User: The target is a phosphopantetheine-binding protein from Sphingobacterium sp. ML3W.

Target sequence: MPDPDEGLLGTGTEYVGARNAVESLLVLIWEEVLGRSGIGIHDNFFDLGGNSLKAMELSLLVRKKIDAKIDLRKLFLHADIESLAAEIDHALWFGKADNVKTDDENKTYISV

Starting nanobody, numbered sequentially: EVQLVESGGGLVQAGGSLRLSCVASGIDFMSSFLAWYRQPPGNERDWVATIFDGKTNYADSVKGRFTVSRDNAKNTLYLQMNSLEPEDTATYYCWDLYRQIWGQGTLVTVSS

Modelled complex:
Amino acid sequence: MPDPDEGLLGTGTEYVGARNAVESLLVLIWEEVLGRSGIGIHDNFFDLGGNSLKAMELSLLVRKKIDAKIDLRKLFLHADIESLAAEIDHALWFGKADNVKTDDENKTYISV
Amino acid sequence: EVQLVESGGGLVQAGGSLRLSCVASGIDFMSSFLAWYRQPPGNERDWVATIFDGKTNYADSVKGRFTVSRDNAKNTLYLQMNSLEPEDTATYYCWDLYRQIWGQGTLVTVSS
Repeated sequence: MPDPDEGLLGTGTEYVGARNAVESLLVLIWEEVLGRSGIGIHDNFFDLGGNSLKAMELSLLVRKKIDAKIDLRKLFLHADIESLAAEIDHALWFGKADNVKTDDENKTYISV
Repeated sequence: EVQLVESGGGLVQAGGSLRLSCVASGIDFMSSFLAWYRQPPGNERDWVATIFDGKTNYADSVKGRFTVSRDNAKNTLYLQMNSLEPEDTATYYCWDLYRQIWGQGTLVTVSS
């Protein structure tokens, strides 16, 4: 009996689950967009059945659900969750910093 | 202002259970997402659990033992921890995605 893993036809990608909250959110969003489960942070979006239309849908969900803007060019360059999560963390941090004083003297501090 | 306050930590024997709470106070619509992390003594903070849009995701080390849930009416995130092991000893934190802020933490000590 073949293994029912998502790694069809002798997969080369070992499953690694989410390691932080942003990665875990992306797993959940990718499962919604791709209609699959068992998505690891090293899996390639396009190998899992992604395409340009689904990539646009993913970008819109990320913007809508977690208020993070992602550049579709970066999604095509960073087609795995690990890389995309790093970009989103960076975007959220710098988006937050736009609302605070520079951190060259003090810790980052958000005021609303 | 938004504050996150964890509670429910304490000393428990291995095999025991605790339920942690994280109460978010302030503007509810700005707290779209909370997650649990933990910091074992002398180590970095590790992601534990995420709940998003009714779906949950867990670190491999806690799957099947921990359950995250959310009560939006009370602005409270819960972590039910069962079958506790000494390796679960840590200060547990909740984290707010939008504001990227942490609570003060609640200490859980699991004795053998």

All structures and binding effects discussed here are predictions, not measurements.

What happens with proline in place of the nanobody's Phe33 and alanine in place of Asn57?

Model: This mutant is predicted to bind better. In CDR1, Phe33 lies against the target's Ala21 and Leu25, while proline keeps only Leu25. In CDR2, alanine gives up most of Asn57's contact with target Ser24. These reduced contacts don't explain the gain, and neither replacement can be credited alone. Both enter the parent sequence.

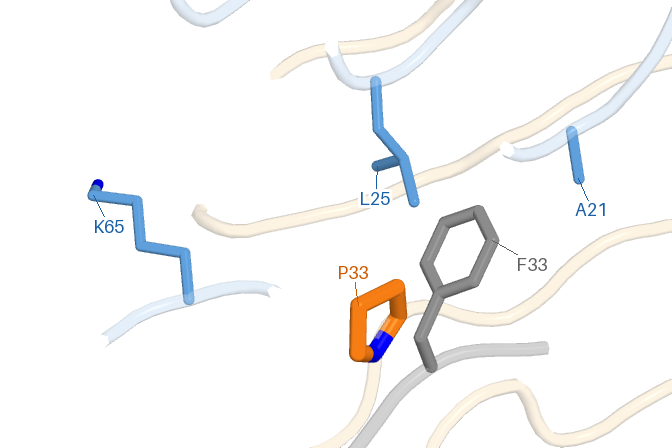
Proline (orange) in place of Phe33 (gray), with the target's Ala21, Leu25 and Lys65 (blue). Each close-up shows one of several predicted models, with close polar atoms joined by dashes; the text follows the consensus of the predictions, so the two can differ.

User: What about tyrosine in place of Ala35?

Model: It is predicted to impair binding severely, so alanine stays. This CDR1 residue just grazes target Ala21, and with tyrosine no reliable binding pose emerges. There is probably too little room for the ring.

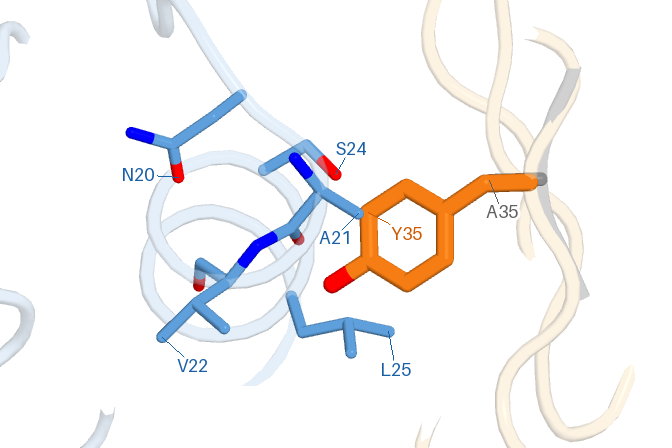
Tyrosine in place of Ala35, overlaid on the parent's pose, near target Ala21, Ser24 and Leu25.

User: And glutamate in place of Lys55, with phenylalanine in place of Ala57?

Model: The pair is expected to reduce affinity and is dropped. In CDR2, position 55 still touches target Leu28, and phenylalanine settles against Ser24 and Leu28. Glutamate may be repelled by the target's nearby Glu32, though its effect isn't isolated.

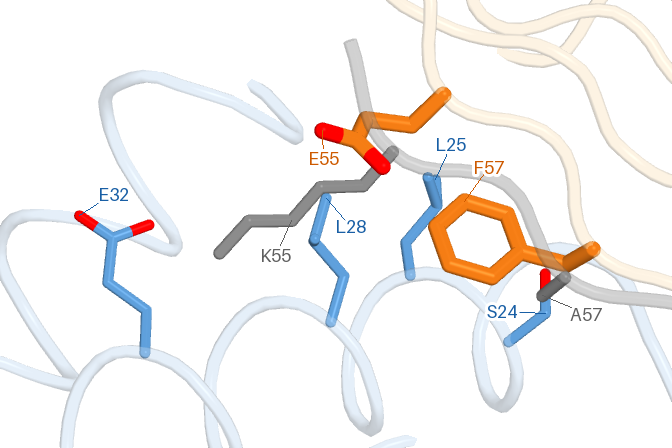
Glutamate and phenylalanine in place of Lys55 and Ala57, near target Ser24, Leu28 and Glu32.

User: How about valine in place of Pro33 and asparagine in place of Asp53?

Model: This mutant is predicted to bind worse. Valine keeps the contact with target Leu25 and adds Lys65, but neutral asparagine loses the salt bridge from CDR2's Asp53 to that lysine, a plausible cost. The binder's Thr50 also leaves Leu25, while its Ala57 reaches Leu28. The parent sequence stands.

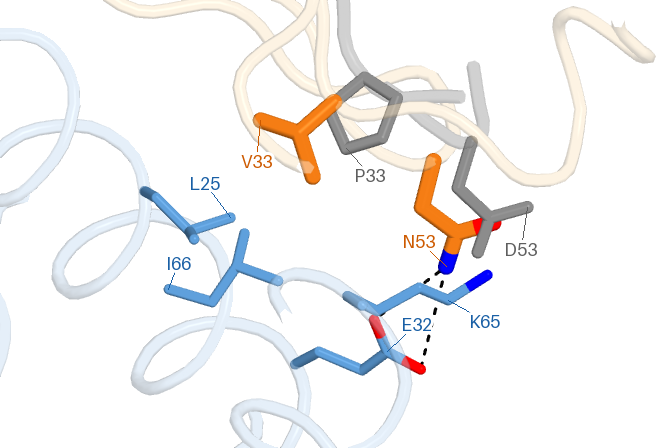
Valine and asparagine in place of Pro33 and Asp53, near target Leu25, Glu32 and Lys65.

User: What does tyrosine in place of Leu97 do?

Model: It is predicted to improve binding. Like leucine, this CDR3 tyrosine rests on the target's hydrophobic Leu25, Ile66 and Leu92, but it also hydrogen-bonds to the Ile66 backbone. Adding that bond while preserving the packing probably explains the gain, even though the binder's Tyr98 loses touch with target Asp67. Tyr97 joins the parent sequence.

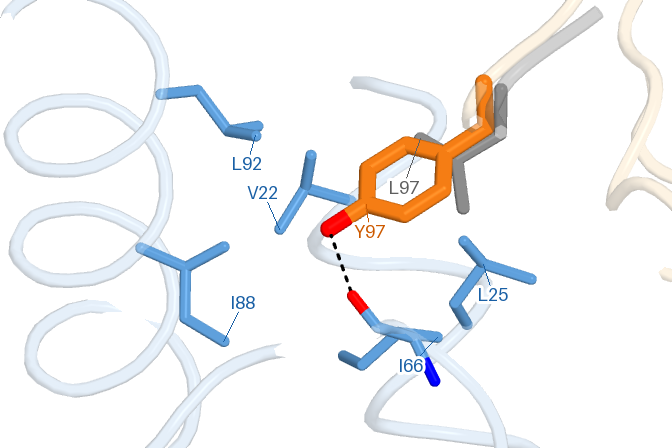
Tyrosine in place of Leu97, near target Leu25, Ile66 and Leu92.

User: And asparagine in place of Gln100?

Model: Predicted binding is about the same, so Gln100 stays in CDR3. The shorter amide trades packing against target Leu92 and Lys96 for a hydrogen bond to the Leu92 backbone, and the binder's Trp95 picks up Leu92. The changes may offset each other.

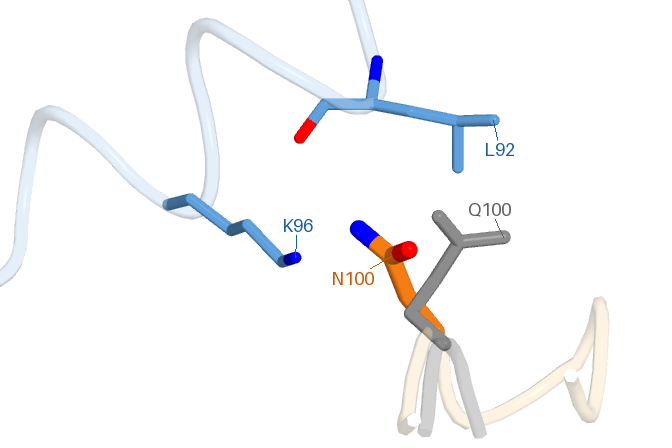
Asparagine in place of Gln100, near target Leu92 and Lys96.

User: What about aspartate in place of Pro33 and glutamine in place of Phe52?

Model: Together they are predicted to impair binding, and neither is kept. Both positions still touch target Leu25, position 52 in CDR2 retains Lys65, and the binder's Ala57 gains Leu28. Polar groups are likely poorer partners for the nonpolar Leu25.

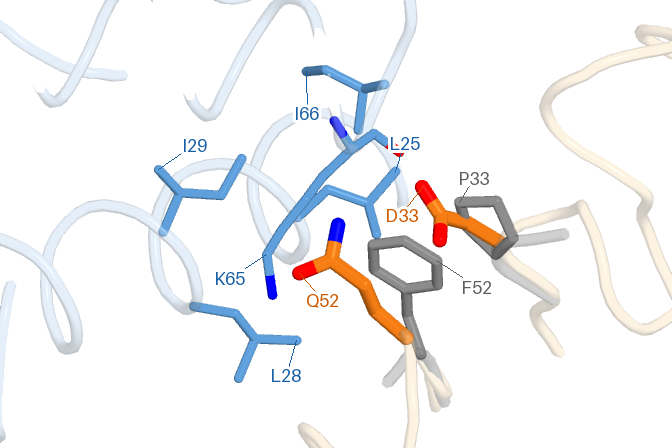
Aspartate and glutamine in place of Pro33 and Phe52, near target Leu25, Leu28 and Lys65.

User: Serine in place of Met30?

Model: Affinity is expected to hold roughly steady. Neither residue makes lasting contact with the target from this CDR1 position. The parent sequence keeps methionine.

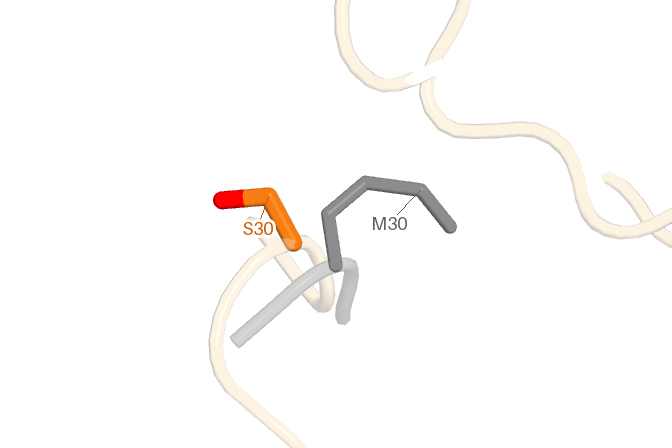
Serine in place of Met30, with no target residue near enough to show.

User: How does histidine in place of both Lys55 and Ala57 fare?

Model: It leaves predicted binding essentially unchanged and isn't carried forward. His55 still touches target Leu28 but lacks the salt bridge that Lys55 makes to Glu32 in the parent. His57 hydrogen-bonds to target Ser24 and lies against Val27 and Leu28, perhaps compensating.

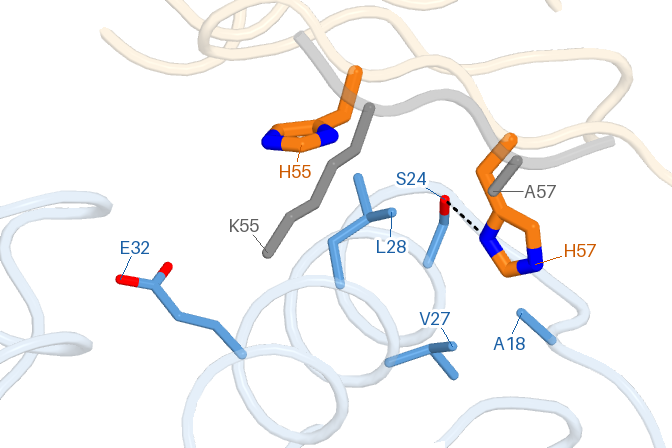
Histidines in place of Lys55 and Ala57, near target Ser24, Val27, Leu28 and Glu32.

User: And leucine in place of Lys55, with threonine in place of Ile101?

Model: This mutant is predicted to bind about as well as the parent sequence, which stays. Leucine keeps target Leu28 and gives up the Glu32 salt bridge, while position 101 has no consistent contact either way. That bridge therefore seems dispensable.

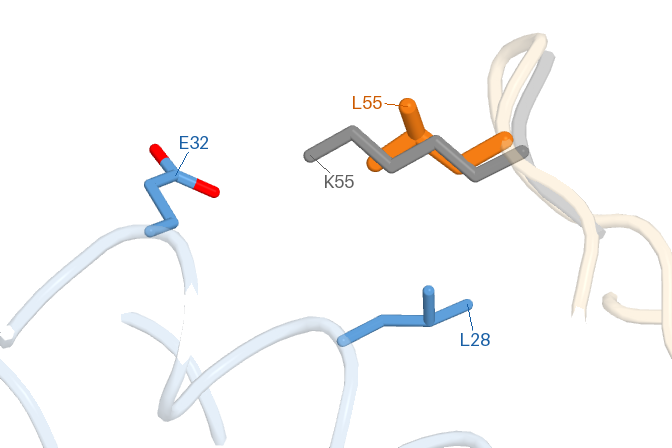
Leucine in place of Lys55, near target Leu28 and Glu32.

User: Tyrosine in place of Arg99?

Model: No real change in affinity is expected. Neither side chain steadily engages the target from this CDR3 position, and arginine remains.

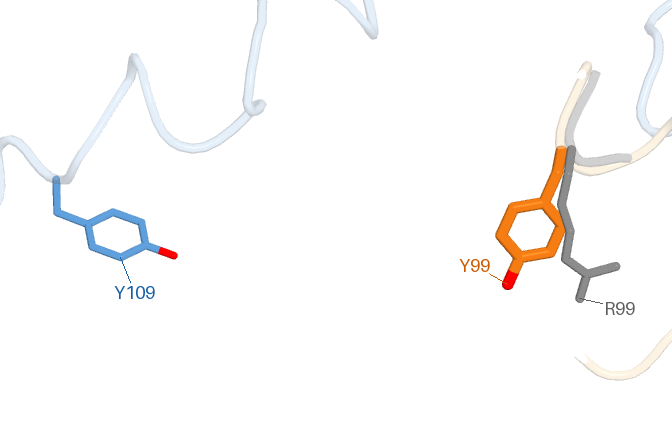
Tyrosine in place of Arg99, near target Tyr109.

User: What about tryptophan in place of Phe52 and isoleucine in place of Trp95?

Model: The mutant is predicted to bind far worse and is discarded. Trp52 adds target Leu28, while position 95 in CDR3 leaves target Ala21 for Trp93. The nanobody shifts, bringing its Tyr97 onto Ala21 but breaking its Asp53 salt bridge and the hydrogen bonds from Tyr97 and Tyr98 to the target backbone. Either extra bulk at 52 or the missing ring at 95 could be responsible.

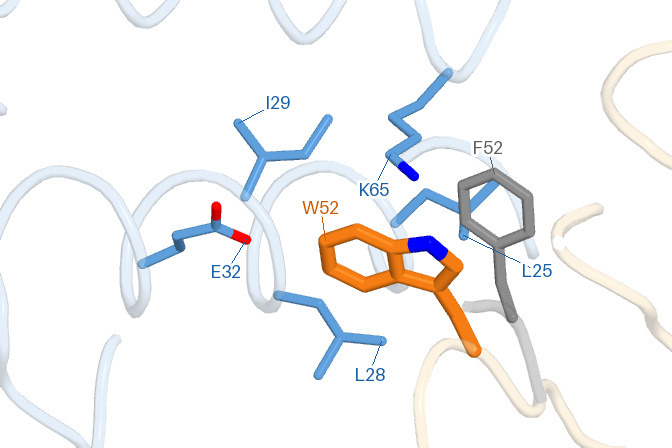
Tryptophan in place of Phe52, near target Leu25, Leu28 and Lys65.

User: And threonine in place of Tyr98?

Model: This replacement is expected to reduce affinity, so it is left out. Threonine still hydrogen-bonds to the backbone of target Lys65 but loses tyrosine's packing there, and the nanobody repositions. Despite new contacts with Lys65 and Leu28, it loses the Asp53 salt bridge, Thr50's contact with target Leu25, and framework Tyr37's hydrogen bond to target Ala21. Those indirect losses may explain the decline.

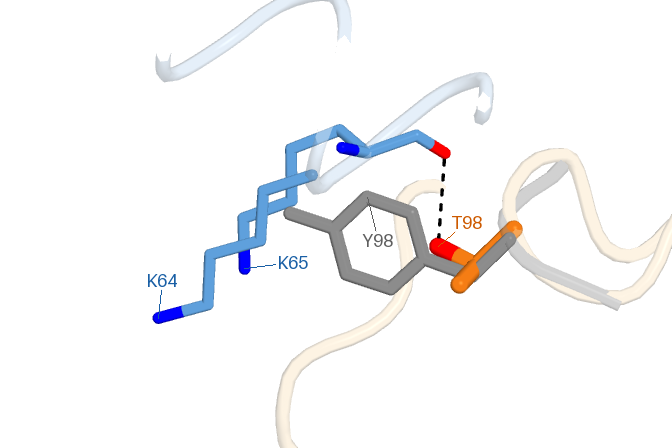
Threonine in place of Tyr98, with the parent overlaid on the new pose, near target Lys64 and Lys65.

User: Glutamine in place of Pro33?

Model: It is predicted to impair binding greatly, and proline stays. Glutamine keeps target Leu25 and hydrogen-bonds to the Lys65 backbone, while the binder's Phe52 and Ala57 gain packing, so the contacts don't explain the result. Proline's compact, rigid ring may help shape CDR1.

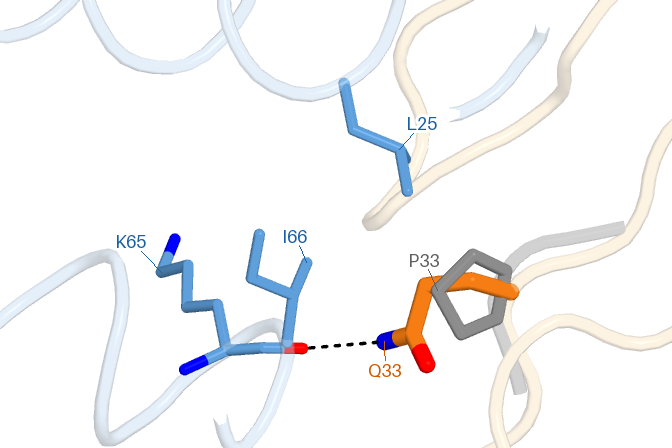
Glutamine in place of Pro33, near target Leu25, Lys65 and Ile66.

User: How about leucine in place of Phe52 and lysine in place of Tyr98?

Model: The pair is expected to enhance affinity. Leucine keeps target Leu25 and Lys65 and adds Leu28 and Ile29, and the binder's Ala57 also meets Leu28. Lys98 loses tyrosine's hydrogen bond and only brushes target Lys64, Lys65 and Asp67. Leucine's fit against the hydrophobic helix face is a plausible cause, but it isn't isolated. Both enter the parent sequence.

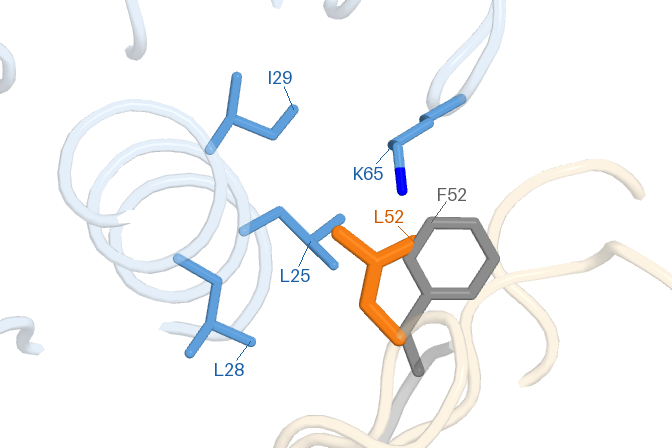
Leucine in place of Phe52, near target Leu25, Leu28, Ile29 and Lys65.

User: Aspartate in place of Ser31?

Model: Predicted binding hardly moves. Neither residue holds a contact with the target from this part of CDR1, and serine is retained.

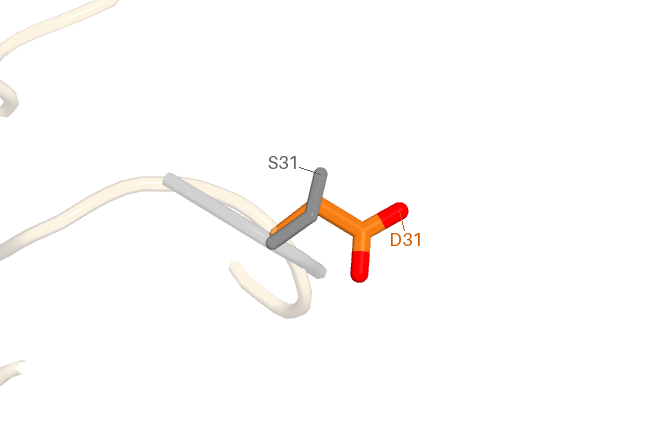
Aspartate in place of Ser31, with no target residue near enough to show.

User: And tryptophan in place of Pro33, with isoleucine in place of Thr50?

Model: This mutant is predicted to bind much worse and is set aside. Tryptophan spreads over target Ala21, Val22, Leu25 and Ile66, while isoleucine touches Ala21 but loses Thr50's hydrogen bond to Ser24 and contact with Leu25. The binder's Leu52 comes off Leu28 and Ile29, and its Tyr97 off Leu25, suggesting that the added bulk displaces neighbors.

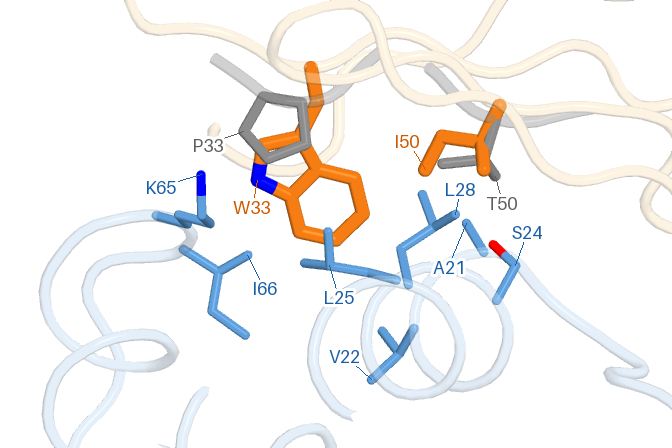
Tryptophan and isoleucine in place of Pro33 and Thr50, near target Ala21, Ser24, Leu25 and Ile66.

User: Which design is best overall, and what does this target want from a binder?

Model: The best carries Pro33, Leu52, Ala57, Tyr97 and Lys98, and is predicted to bind far better than the starting nanobody, with a confidently modelled interface.

Its sequence: EVQLVESGGGLVQAGGSLRLSCVASGIDFMSSPLAWYRQPPGNERDWVATILDGKTAYADSVKGRFTVSRDNAKNTLYLQMNSLEPEDTATYYCWDYKRQIWGQGTLVTVSS

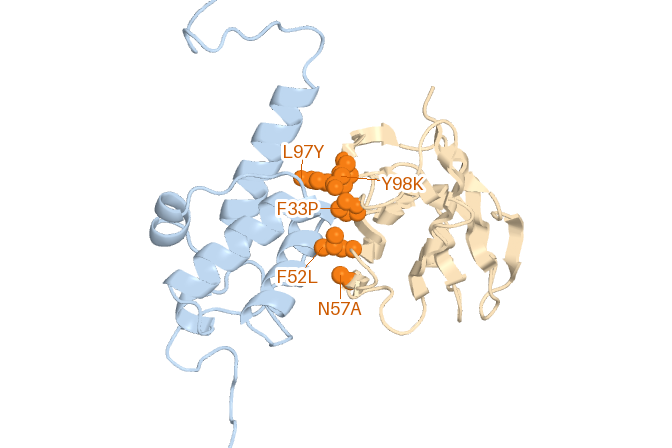
The final complex, with the target pale blue, the nanobody pale orange and its changed side chains as orange spheres.

The predictions favor nonpolar cover for the target's Leu25, Leu28 and Ile29, supplied by proline at binder position 33 and leucine at 52. At 97 they favor tyrosine, which packs against target Leu25, Ile66 and Leu92 while bonding to the backbone.

Around this core, they favor keeping the binder's aromatic Tyr37, Trp47 and Trp95 against target Ala21, although Tyr37 and Trp47 are never varied. They also favor Thr50's hydroxyl for target Ser24 and Asp53's negative charge for target Lys65. Binder positions 30, 31 and 99 to 101 tolerate the replacements tried.

They disfavor tyrosine at 35, glutamine at 33 and threonine at 98. Paired replacements also caution against other departures from Pro33, glutamine or tryptophan at 52, and negative charge at 55. Extra contacts alone do not ensure better predicted binding, especially when existing ones are displaced.